User: A tyrosine on a loop of my target, a bacterial DUF1801 domain-containing protein, lies against valines from a nanobody's CDR3. How do mutations in the nanobody affect this interface?

Target: MLKCNTIDEYIEQTPKDVQIILRKVRKLISELAPEASEKMAYGLATFYLNGNLVHFGAMKNHLGFYPSPSGIKAFEKELEGKYMYSKGAIQFPYDQEIPYELIGRITRFRIKENRSKD

Starting nanobody: ELQLVESGGGLVQAGGSLTVSCAASGFTFSNSFMHWSRQAPGKERELVATITDSGDTQYADTVKGRFTISRDNAKNTLYLQMNSLKPEDTAMYYCARVDLGSDSKVYWGQGTQVTVSG

Modelled complex:
């Protein structure tokens, strides 16, 4: 199994400037979903709320954000032409300002989806 | 139809090298998280190496420095180069695709046997 058992452990192994970004993303998500739990899955920081909520991780040159395909599809107009993205992944390059406001809006969308699953 | 077909396994002497590969079809390979796992007789399946859609990699401590995961998106093929093989590396090796949706689902190949003697 890959080494890190907690998001804290994962962040501590990243470069100091990346740690700042990861701590801001973690704080943002935890404040939006205080009842969500945290875990590591597939080497990614993972928030869980009635299923996986979002994943994120430090890649070589970008913050990887994984809000599931529905999160990507719902926000595609804001990603197109601005960020590299796929069916389930968005790349936020470190050499640009990290769009915490957009991350927050996608996360709120995912929270609403997961809460409506009872 | 999603298919993952591993090949390249066989018998190899300790200290030797072997490359296993996984041919993928039925999904957009270039956008997928992929990984190699292994299962030794009488043991649980163990995550060995992961590679993201952007090519970022992580390894289990037991293989770090000896194994290299790579992908060729033009050929829809995942690779695991295994060097300095040990008898403890004897296992069935499985290619896998992870769908990072809210109910994360793992799609497995049938596996290829690697046996390290000596």
């Amino acid at each position: 199994m890959l080494k890190c058992n907690t998001i804290d452990e994962y962040i501590e192994q990243t470069p100091k400037d990346v740690q700042i970004i990861l701590r801001k993303v973690r704080k943002l998500i935890s404040e939006l979903a205080p009842e969500a739990s945290e875990k590591m899955a597939y080497g990614l920081a993972t928030f869980y709320l009635n299923g996986n909520l979002v994943h994120f991780g430090a890649m070589k040159n970008h913050l990887g954000f994984y809000p599931s395909p529905s999160g990507i599809k719902a926000f595609e107009k804001e990603l197109e032409g601005k960020y590299m993205y796929s069916k389930g992944a968005i790349q936020f390059p470190y050499d640009q300002e990290i769009p915490y406001e957009l991350i927050g809006r996608i996360t709120r969308f995912r929270i609403k989806e997961n809460r409506s699953k009872d | 139809e999603l298919q993952l077909v591993e090949s390249g396994g066989g018998l190899v002497q300790a200290g030797g090298s072997l490359t296993v590969s996984c041919a993928a079809s039925g999904f957009t390979f270039s956008n997928s998280f992929m990984h190699w796992s292994r299962q030794a007789p009488g043991k649980e399946r163990e995550l060995v190496a992961t590679i993201t859609d952007s090519g970022d990699t992580q390894y289990a401590d037991t293989v770090k420095g000896r194994f290299t995961i790579s992908r060729d998106n033009a050929k829809n093929t995942l690779y695991l180069q295994m060097n300095s093989l040990k008898p403890e590396d004897t296992a069935m090796y499985y290619c896998a695709r992870v769908d990072l949706g809210s109910d994360s689902k793992v799609y497995w190949g049938q596996g290829t046997q690697v046996t390290v003697s000596g």

Reply: That is the target's Tyr42. Nothing here has been measured; the structures and all effects on binding are a model's predictions. Each variant is compared with the parent, meaning the best design so far.

User: What does Y59L+V98I do? Binder Tyr59 in CDR2 grazes target Leu2, and Val98 in CDR3 rests against target Tyr42.

Reply: Predicted affinity is about the same, so the parent stays. Leu59 and Ile98 keep those same partners, which suggests that there is room beside Tyr42 for a slightly larger aliphatic side chain.

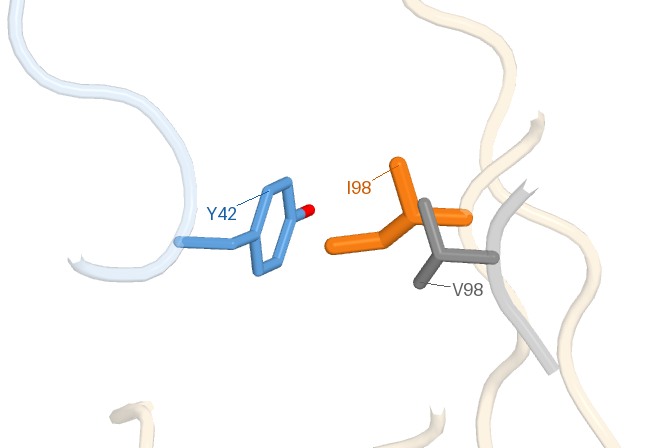
V98I beside target Tyr42, with the old side chain gray, the new one orange and target residues blue. Only one of the repeated predictions is pictured each time, with dashes for its possible hydrogen bonds; some don't hold up in repeat predictions, and the text doesn't count them.

User: And Q58A+G101R+V106W? In CDR2, Gln58 contacts target Leu2 and hydrogen-bonds to the Gly43 backbone. In CDR3, Gly101 brushes target Asn52, Ser68 and Pro69, while Val106 meets Tyr42.

Reply: This variant ranks far worse and cannot be placed reliably on the target. Alanine cannot make glutamine's side-chain hydrogen bond, and the other mutations add considerable bulk, so any of them could be responsible.

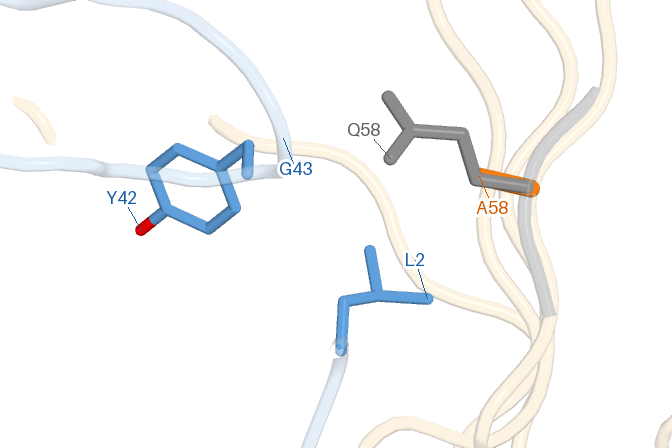
Q58A laid onto the parent's pose, with target Leu2, Tyr42 and Gly43.

User: What about Q58Y alone, changing the same partner of target Leu2 and Gly43?

Reply: Computed binding goes down sharply, leaving no dependable pose. A rigid ring probably cannot substitute for a slim, flexible amide that reaches the target's backbone.

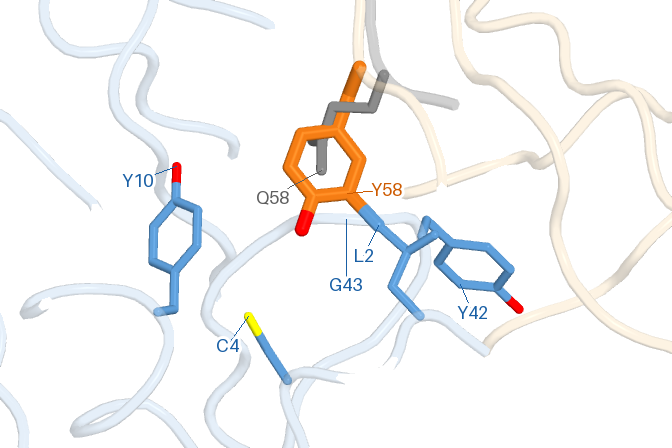
Q58Y with target Leu2, Cys4, Tyr10, Tyr42 and Gly43.

User: How does N31L+V98D+L100H fare? Asn31 in CDR1 touches target Ser86, Val98 meets Tyr42, and Leu100 in CDR3 lies against target Leu44, His55 and Tyr66.

Reply: It is expected to reduce affinity greatly, and its placement is uncertain. Putting charged or polar groups into hydrophobic CDR3 contacts is a plausible cost, though no mutation is isolated.

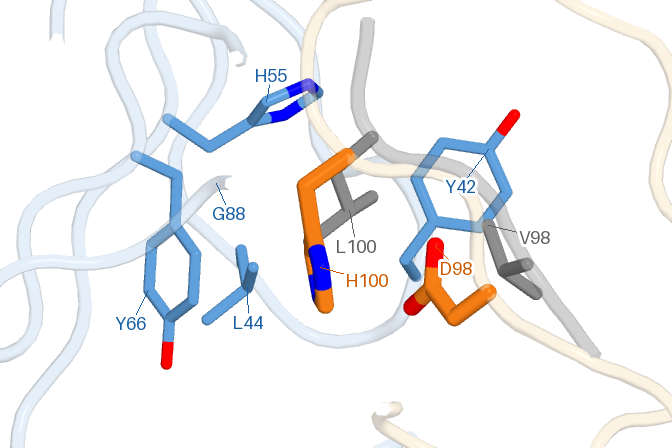
L100H+V98D with target Tyr42, Leu44, His55, Tyr66 and Gly88.

User: What of F33M+S54D? Phe33 in CDR1 sits against target Leu44 and Tyr66, while Ser54 in CDR2 skims target Met59, His62 and Gln91.

Reply: The pair ranks worse, with no trustworthy pose. Losing the aromatic ring may matter, as may adding a negative charge near the binder's own Asp53 and Asp56.

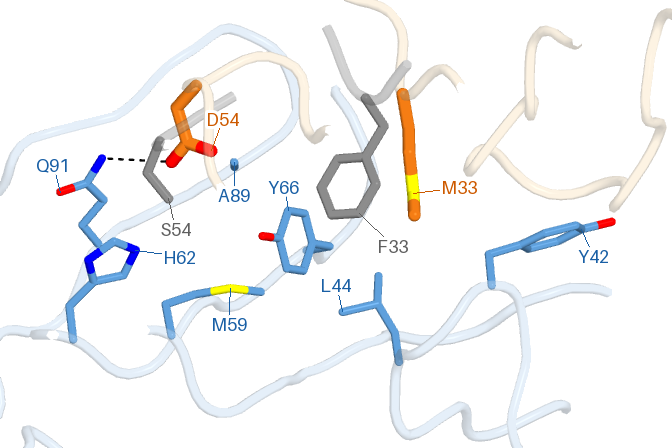
F33M+S54D with target residues including Leu44, Met59, His62, Tyr66 and Gln91.

User: And S54L, at that serine skimming target Met59, His62 and Gln91?

Reply: It is predicted to boost binding greatly and becomes the parent. Leu54 nestles against target Tyr85, Ser86, Ala89 and Gln91, probably burying surface that serine is too small to cover. Elsewhere, binder Phe33 trades target Leu44 for Ala89, and binder Glu46 gains a salt bridge to target Lys3.

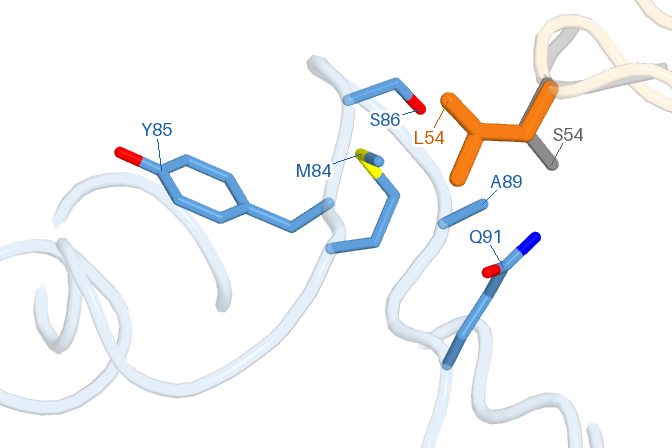
S54L with target Met84, Tyr85, Ser86, Ala89 and Gln91, the old binder laid onto the new pose.

User: What does D56I+G101A+S102N do? Asp56 in CDR2 now contacts target Met59 and hydrogen-bonds to His62 and Gln91. The backbones of binder Gly101 and Ser102 bond to target Asn52.

Reply: Predicted affinity is far lower, and the pose is unresolved. Isoleucine cannot supply aspartate's hydrogen bonds, and the CDR3 mutations might also disturb that loop's shape.

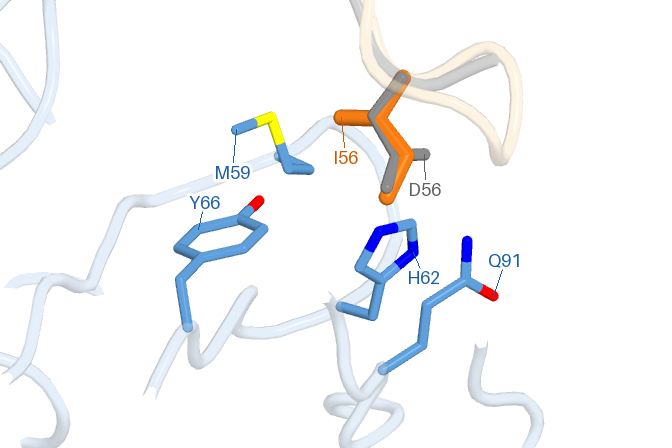
D56I laid onto the parent's pose, with target Met59, His62, Tyr66 and Gln91.

User: How about D56G+S104G? Asp56 has those same partners, and Ser104 in CDR3 hydrogen-bonds to target Asn52.

Reply: Computed binding goes down. Gly56 hardly reaches target Met59, His62 and Gln91, while Gly104 bonds to target Tyr42 through its backbone. That bond apparently fails to make up for the missing side chains.

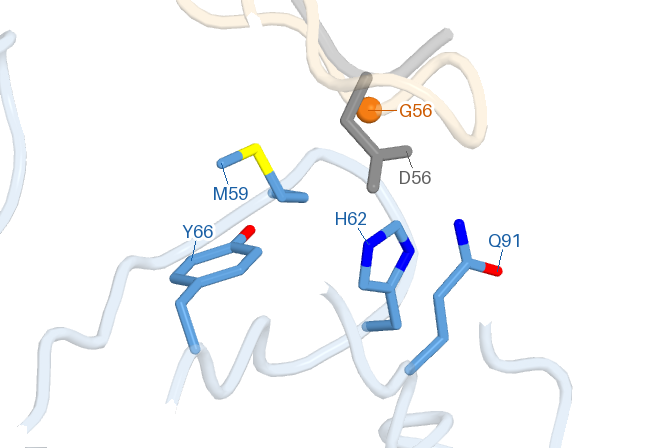
D56G with target Met59, His62, Tyr66 and Gln91.

User: And N31D+G101D? Binder Asn31 lightly touches target Lys87, and the Gly101 backbone bonds to target Asn52.

Reply: This is expected to enhance affinity, and both mutations join the parent. Asp31 forms a salt bridge with Lys87, Asp101 hydrogen-bonds to target Ser68, and the backbone of binder Leu100 picks up Asn52. Either aspartate could account for the gain, since each finds a complementary partner.

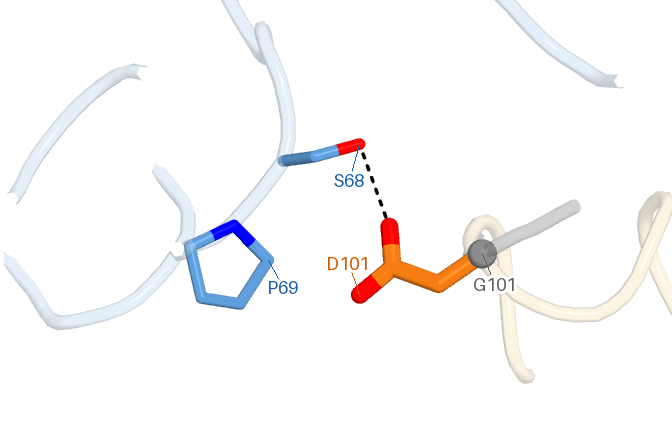
G101D with target Ser68 and Pro69.

User: What happens with L54S+L100N+V106W? Binder Leu54 covers target Tyr85, Ser86, Ala89 and Gln91; Leu100 meets target Leu44, His55 and Asn52; Val106 touches target Tyr42.

Reply: The variant ranks far worse and has no reliable placement. It undoes the favorable S54L and makes another hydrophobic contact polar, both likely costs. The tryptophan's share is unknown.

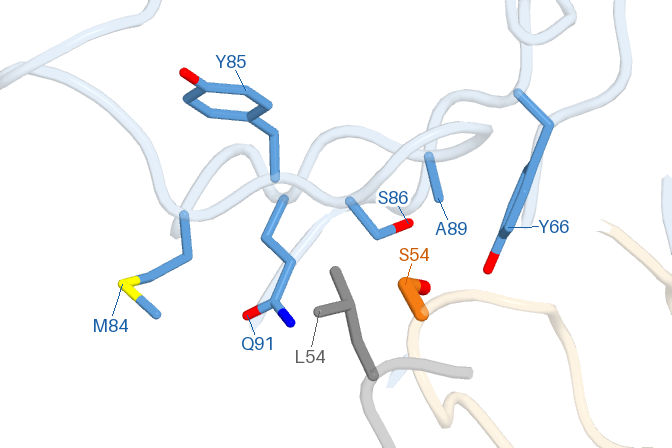
L54S with target Tyr66, Met84, Tyr85, Ser86, Ala89 and Gln91.

User: What about D56N, where the binder's aspartate rests on target Met59 and bonds to His62 and Gln91?

Reply: It is predicted to diminish binding greatly. Asn56 still contacts Met59 and bonds to His62, but loses the Gln91 bond. The side chains are nearly the same shape, so the charge, or having both oxygens as acceptors, probably matters.

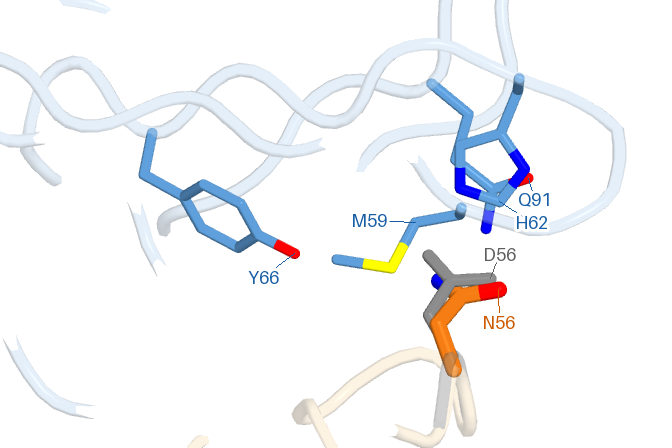
D56N with target Met59, His62, Tyr66 and Gln91.

User: And L54V+D56Y+Y59I? In CDR2, Leu54 covers the patch around target Tyr85, Asp56 bonds to target His62 and Gln91, and Tyr59 grazes target Met1 and Leu2.

Reply: Computed binding falls steeply, with no credible pose. Valine may be too short for the patch, and tyrosine is bulky and uncharged, but their effects cannot be separated.

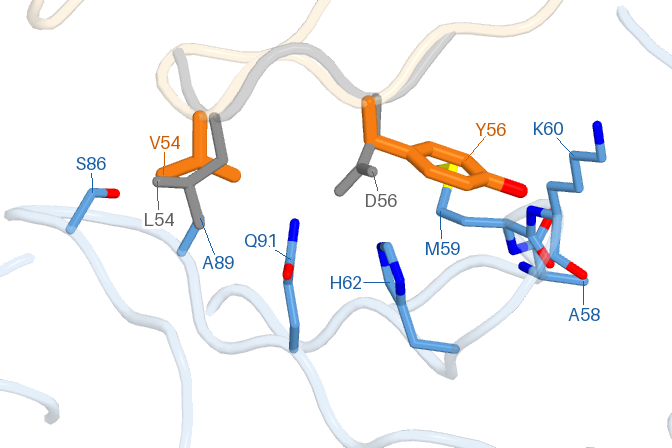
D56Y+L54V laid onto the parent's pose, near target Met59, His62, Ser86, Ala89 and Gln91.

User: How does D56L fare alone, given the aspartate's contacts with target Met59, His62 and Gln91?

Reply: Predicted affinity is much lower, and the binder's position is uncertain. Leucine might suit the methionine, but presumably leaves the histidine and glutamine without a polar partner.

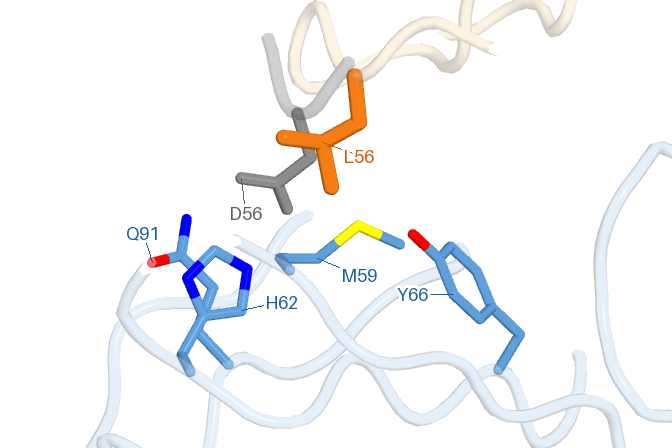
D56L with target Met59, His62, Tyr66 and Gln91.

User: What of D101N+D103N? In CDR3, Asp101 hydrogen-bonds to target Ser68, and Asp103 to the backbone of target Asn52.

Reply: Computed binding is essentially unchanged, and the parent stays. Both asparagines keep those bonds, so charge seems dispensable here, unlike at binder position 56.

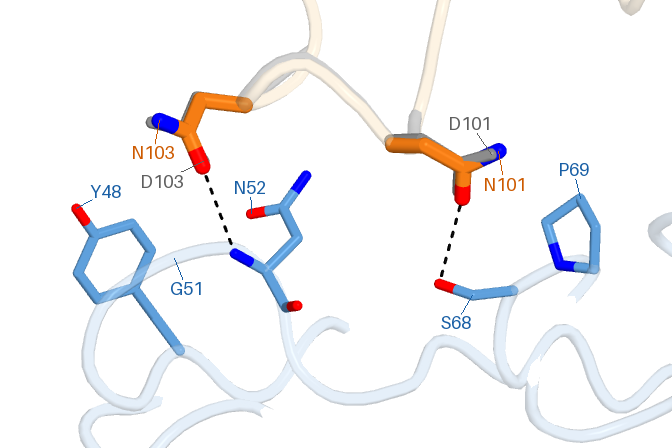
D101N+D103N with target Tyr48, Gly51, Asn52, Ser68 and Pro69.

User: And D56H+Q58Y+S104W? Binder Asp56 bonds to target His62 and Gln91. Gln58 contacts target Leu2 and Met59 and bonds to Tyr10 and Gly43. Ser104 touches target Tyr42 and bonds to Asn52.

Reply: This ranks far worse, without a dependable pose. Rings replace smaller hydrogen-bonding side chains throughout, and Q58Y, very costly alone in the starting design, could be explanation enough.

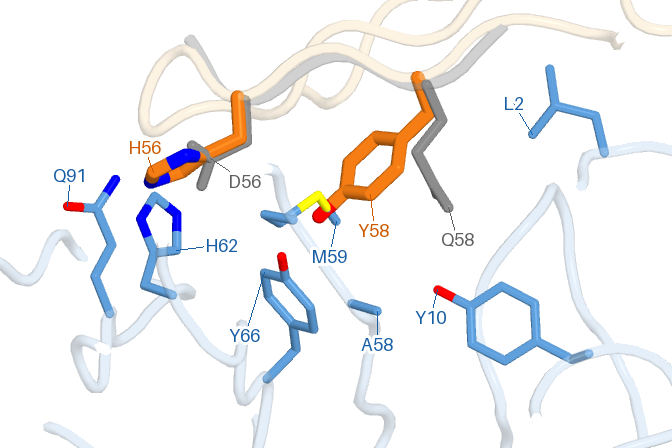
Q58Y+D56H laid onto the parent's pose, near target Leu2, Tyr10, Met59, His62 and Gln91.

User: What does Y59L+D101F+D103V do? Binder Tyr59 brushes target Met1 and Leu2, while Asp101 and Asp103 bond to target Ser68 and Asn52, respectively.

Reply: Predicted affinity is higher, making this the parent. Phe101 lies against target Tyr66, Ser68, Pro69 and Gly88, whereas Leu59 only grazes Leu2 and Val103 has no lasting contact. The ring's broader packing is the likeliest reason, although no variant tests it alone. Binder Gln58 also shifts its backbone partner from target Gly43 to Tyr42.

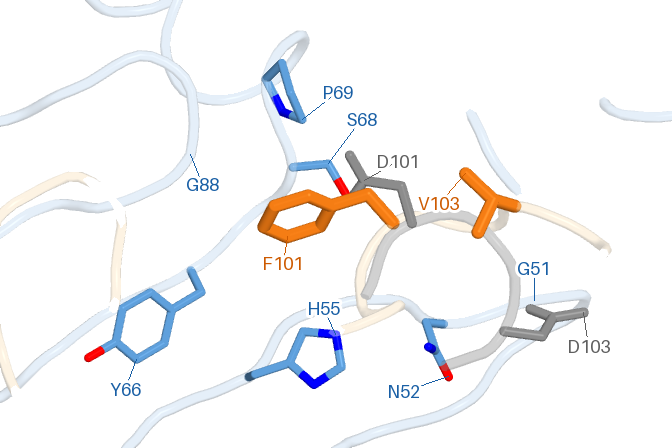
D101F+D103V with target residues including Asn52, Tyr66, Ser68, Pro69 and Gly88.

User: How does D56N behave in this parent, where the aspartate still meets target Met59, His62 and Gln91?

Reply: Again it is expected to reduce affinity greatly. This time Asn56 keeps the Gln91 hydrogen bond and loses the one to His62. In neither background does the amide hold both, which supports a need for the carboxylate.

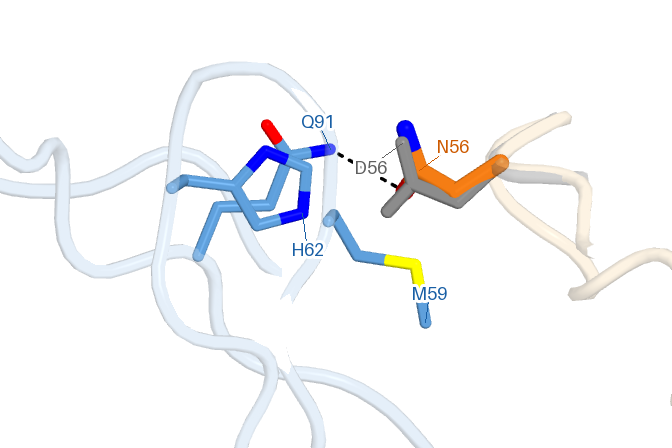
D56N with target Met59, His62 and Gln91.

User: And L54F+D56S? Binder Leu54 covers target Tyr85, Ser86, Ala89 and Gln91, next to Asp56 and its bonds to target His62 and Gln91.

Reply: Computed binding goes down a long way. Phe54 keeps leucine's partners and adds target Met84, but Ser56 retains only target Met59. The lost hydrogen bonds are the likely cause, leaving phenylalanine's own effect open.

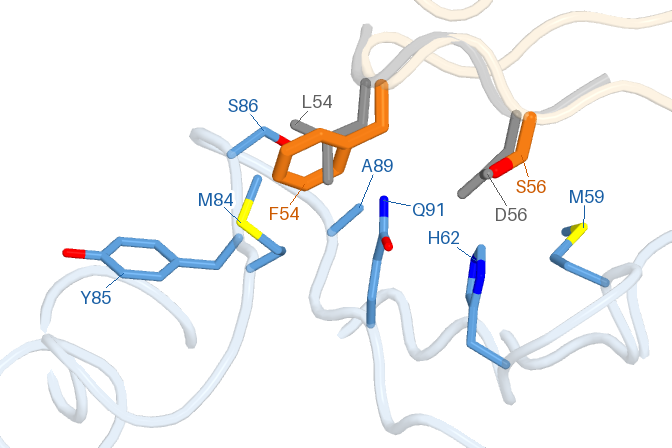
L54F+D56S with target Met59, His62, Met84, Tyr85, Ser86, Ala89 and Gln91.

User: What about L54N+L100Y? Binder Leu54 covers that same patch. Leu100 rests against target Tyr42, Leu44 and His55, and its backbone bonds to Asn52 and His55.

Reply: The pair is predicted to diminish binding severely. Asn54 keeps only target Ala89. Tyr100 still touches His55 and bonds to Asn52, but leaves Tyr42 and Leu44. Poorer hydrophobic packing at either position could explain the drop.

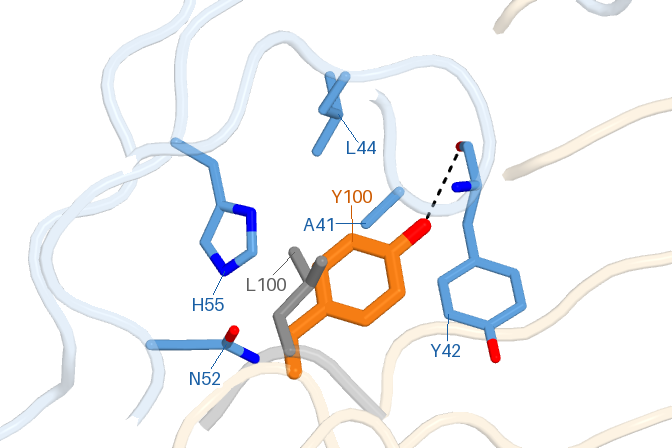
L100Y with target Ala41, Tyr42, Leu44, Asn52 and His55.

User: Which design ranks best overall?

Reply: The one carrying N31D+S54L+Y59L+G101F+D103V relative to the start. It ranks far better than the starting nanobody, and its interface is predicted with confidence.

Final nanobody: ELQLVESGGGLVQAGGSLTVSCAASGFTFSDSFMHWSRQAPGKERELVATITDLGDTQLADTVKGRFTISRDNAKNTLYLQMNSLKPEDTAMYYCARVDLFSVSKVYWGQGTQVTVSG

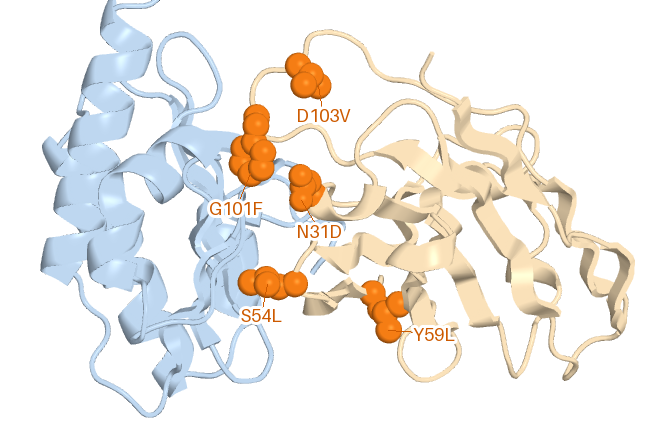
The whole final complex, with the target pale blue, the binder pale orange and side chains that differ from the start as orange spheres.

User: What does this target want from a binder?

Reply: In CDR2, the predictions favor leucine at 54 to cover the patch around target Tyr85 and Ala89, aspartate at 56 to bond with both target His62 and Gln91, and glutamine at 58 to reach the target's backbone around Tyr42. Single mutations support each of these.

The other preferences rest on combined mutations. In CDR3, they are aliphatic side chains at 98 and 100 against target Tyr42, Leu44 and His55, and phenylalanine at 101 over target Tyr66 and Pro69. In CDR1, they are an acid at 31 facing target Lys87 and an aromatic ring at 33 against target Tyr66.

The predictions disfavor replacing binder Asp56, even with asparagine, putting tyrosine at 58, or making positions 54, 98 and 100 polar. They favor adding hydrophobic contact where the binder falls short of the surface, while keeping the CDR2 hydrogen bonds intact.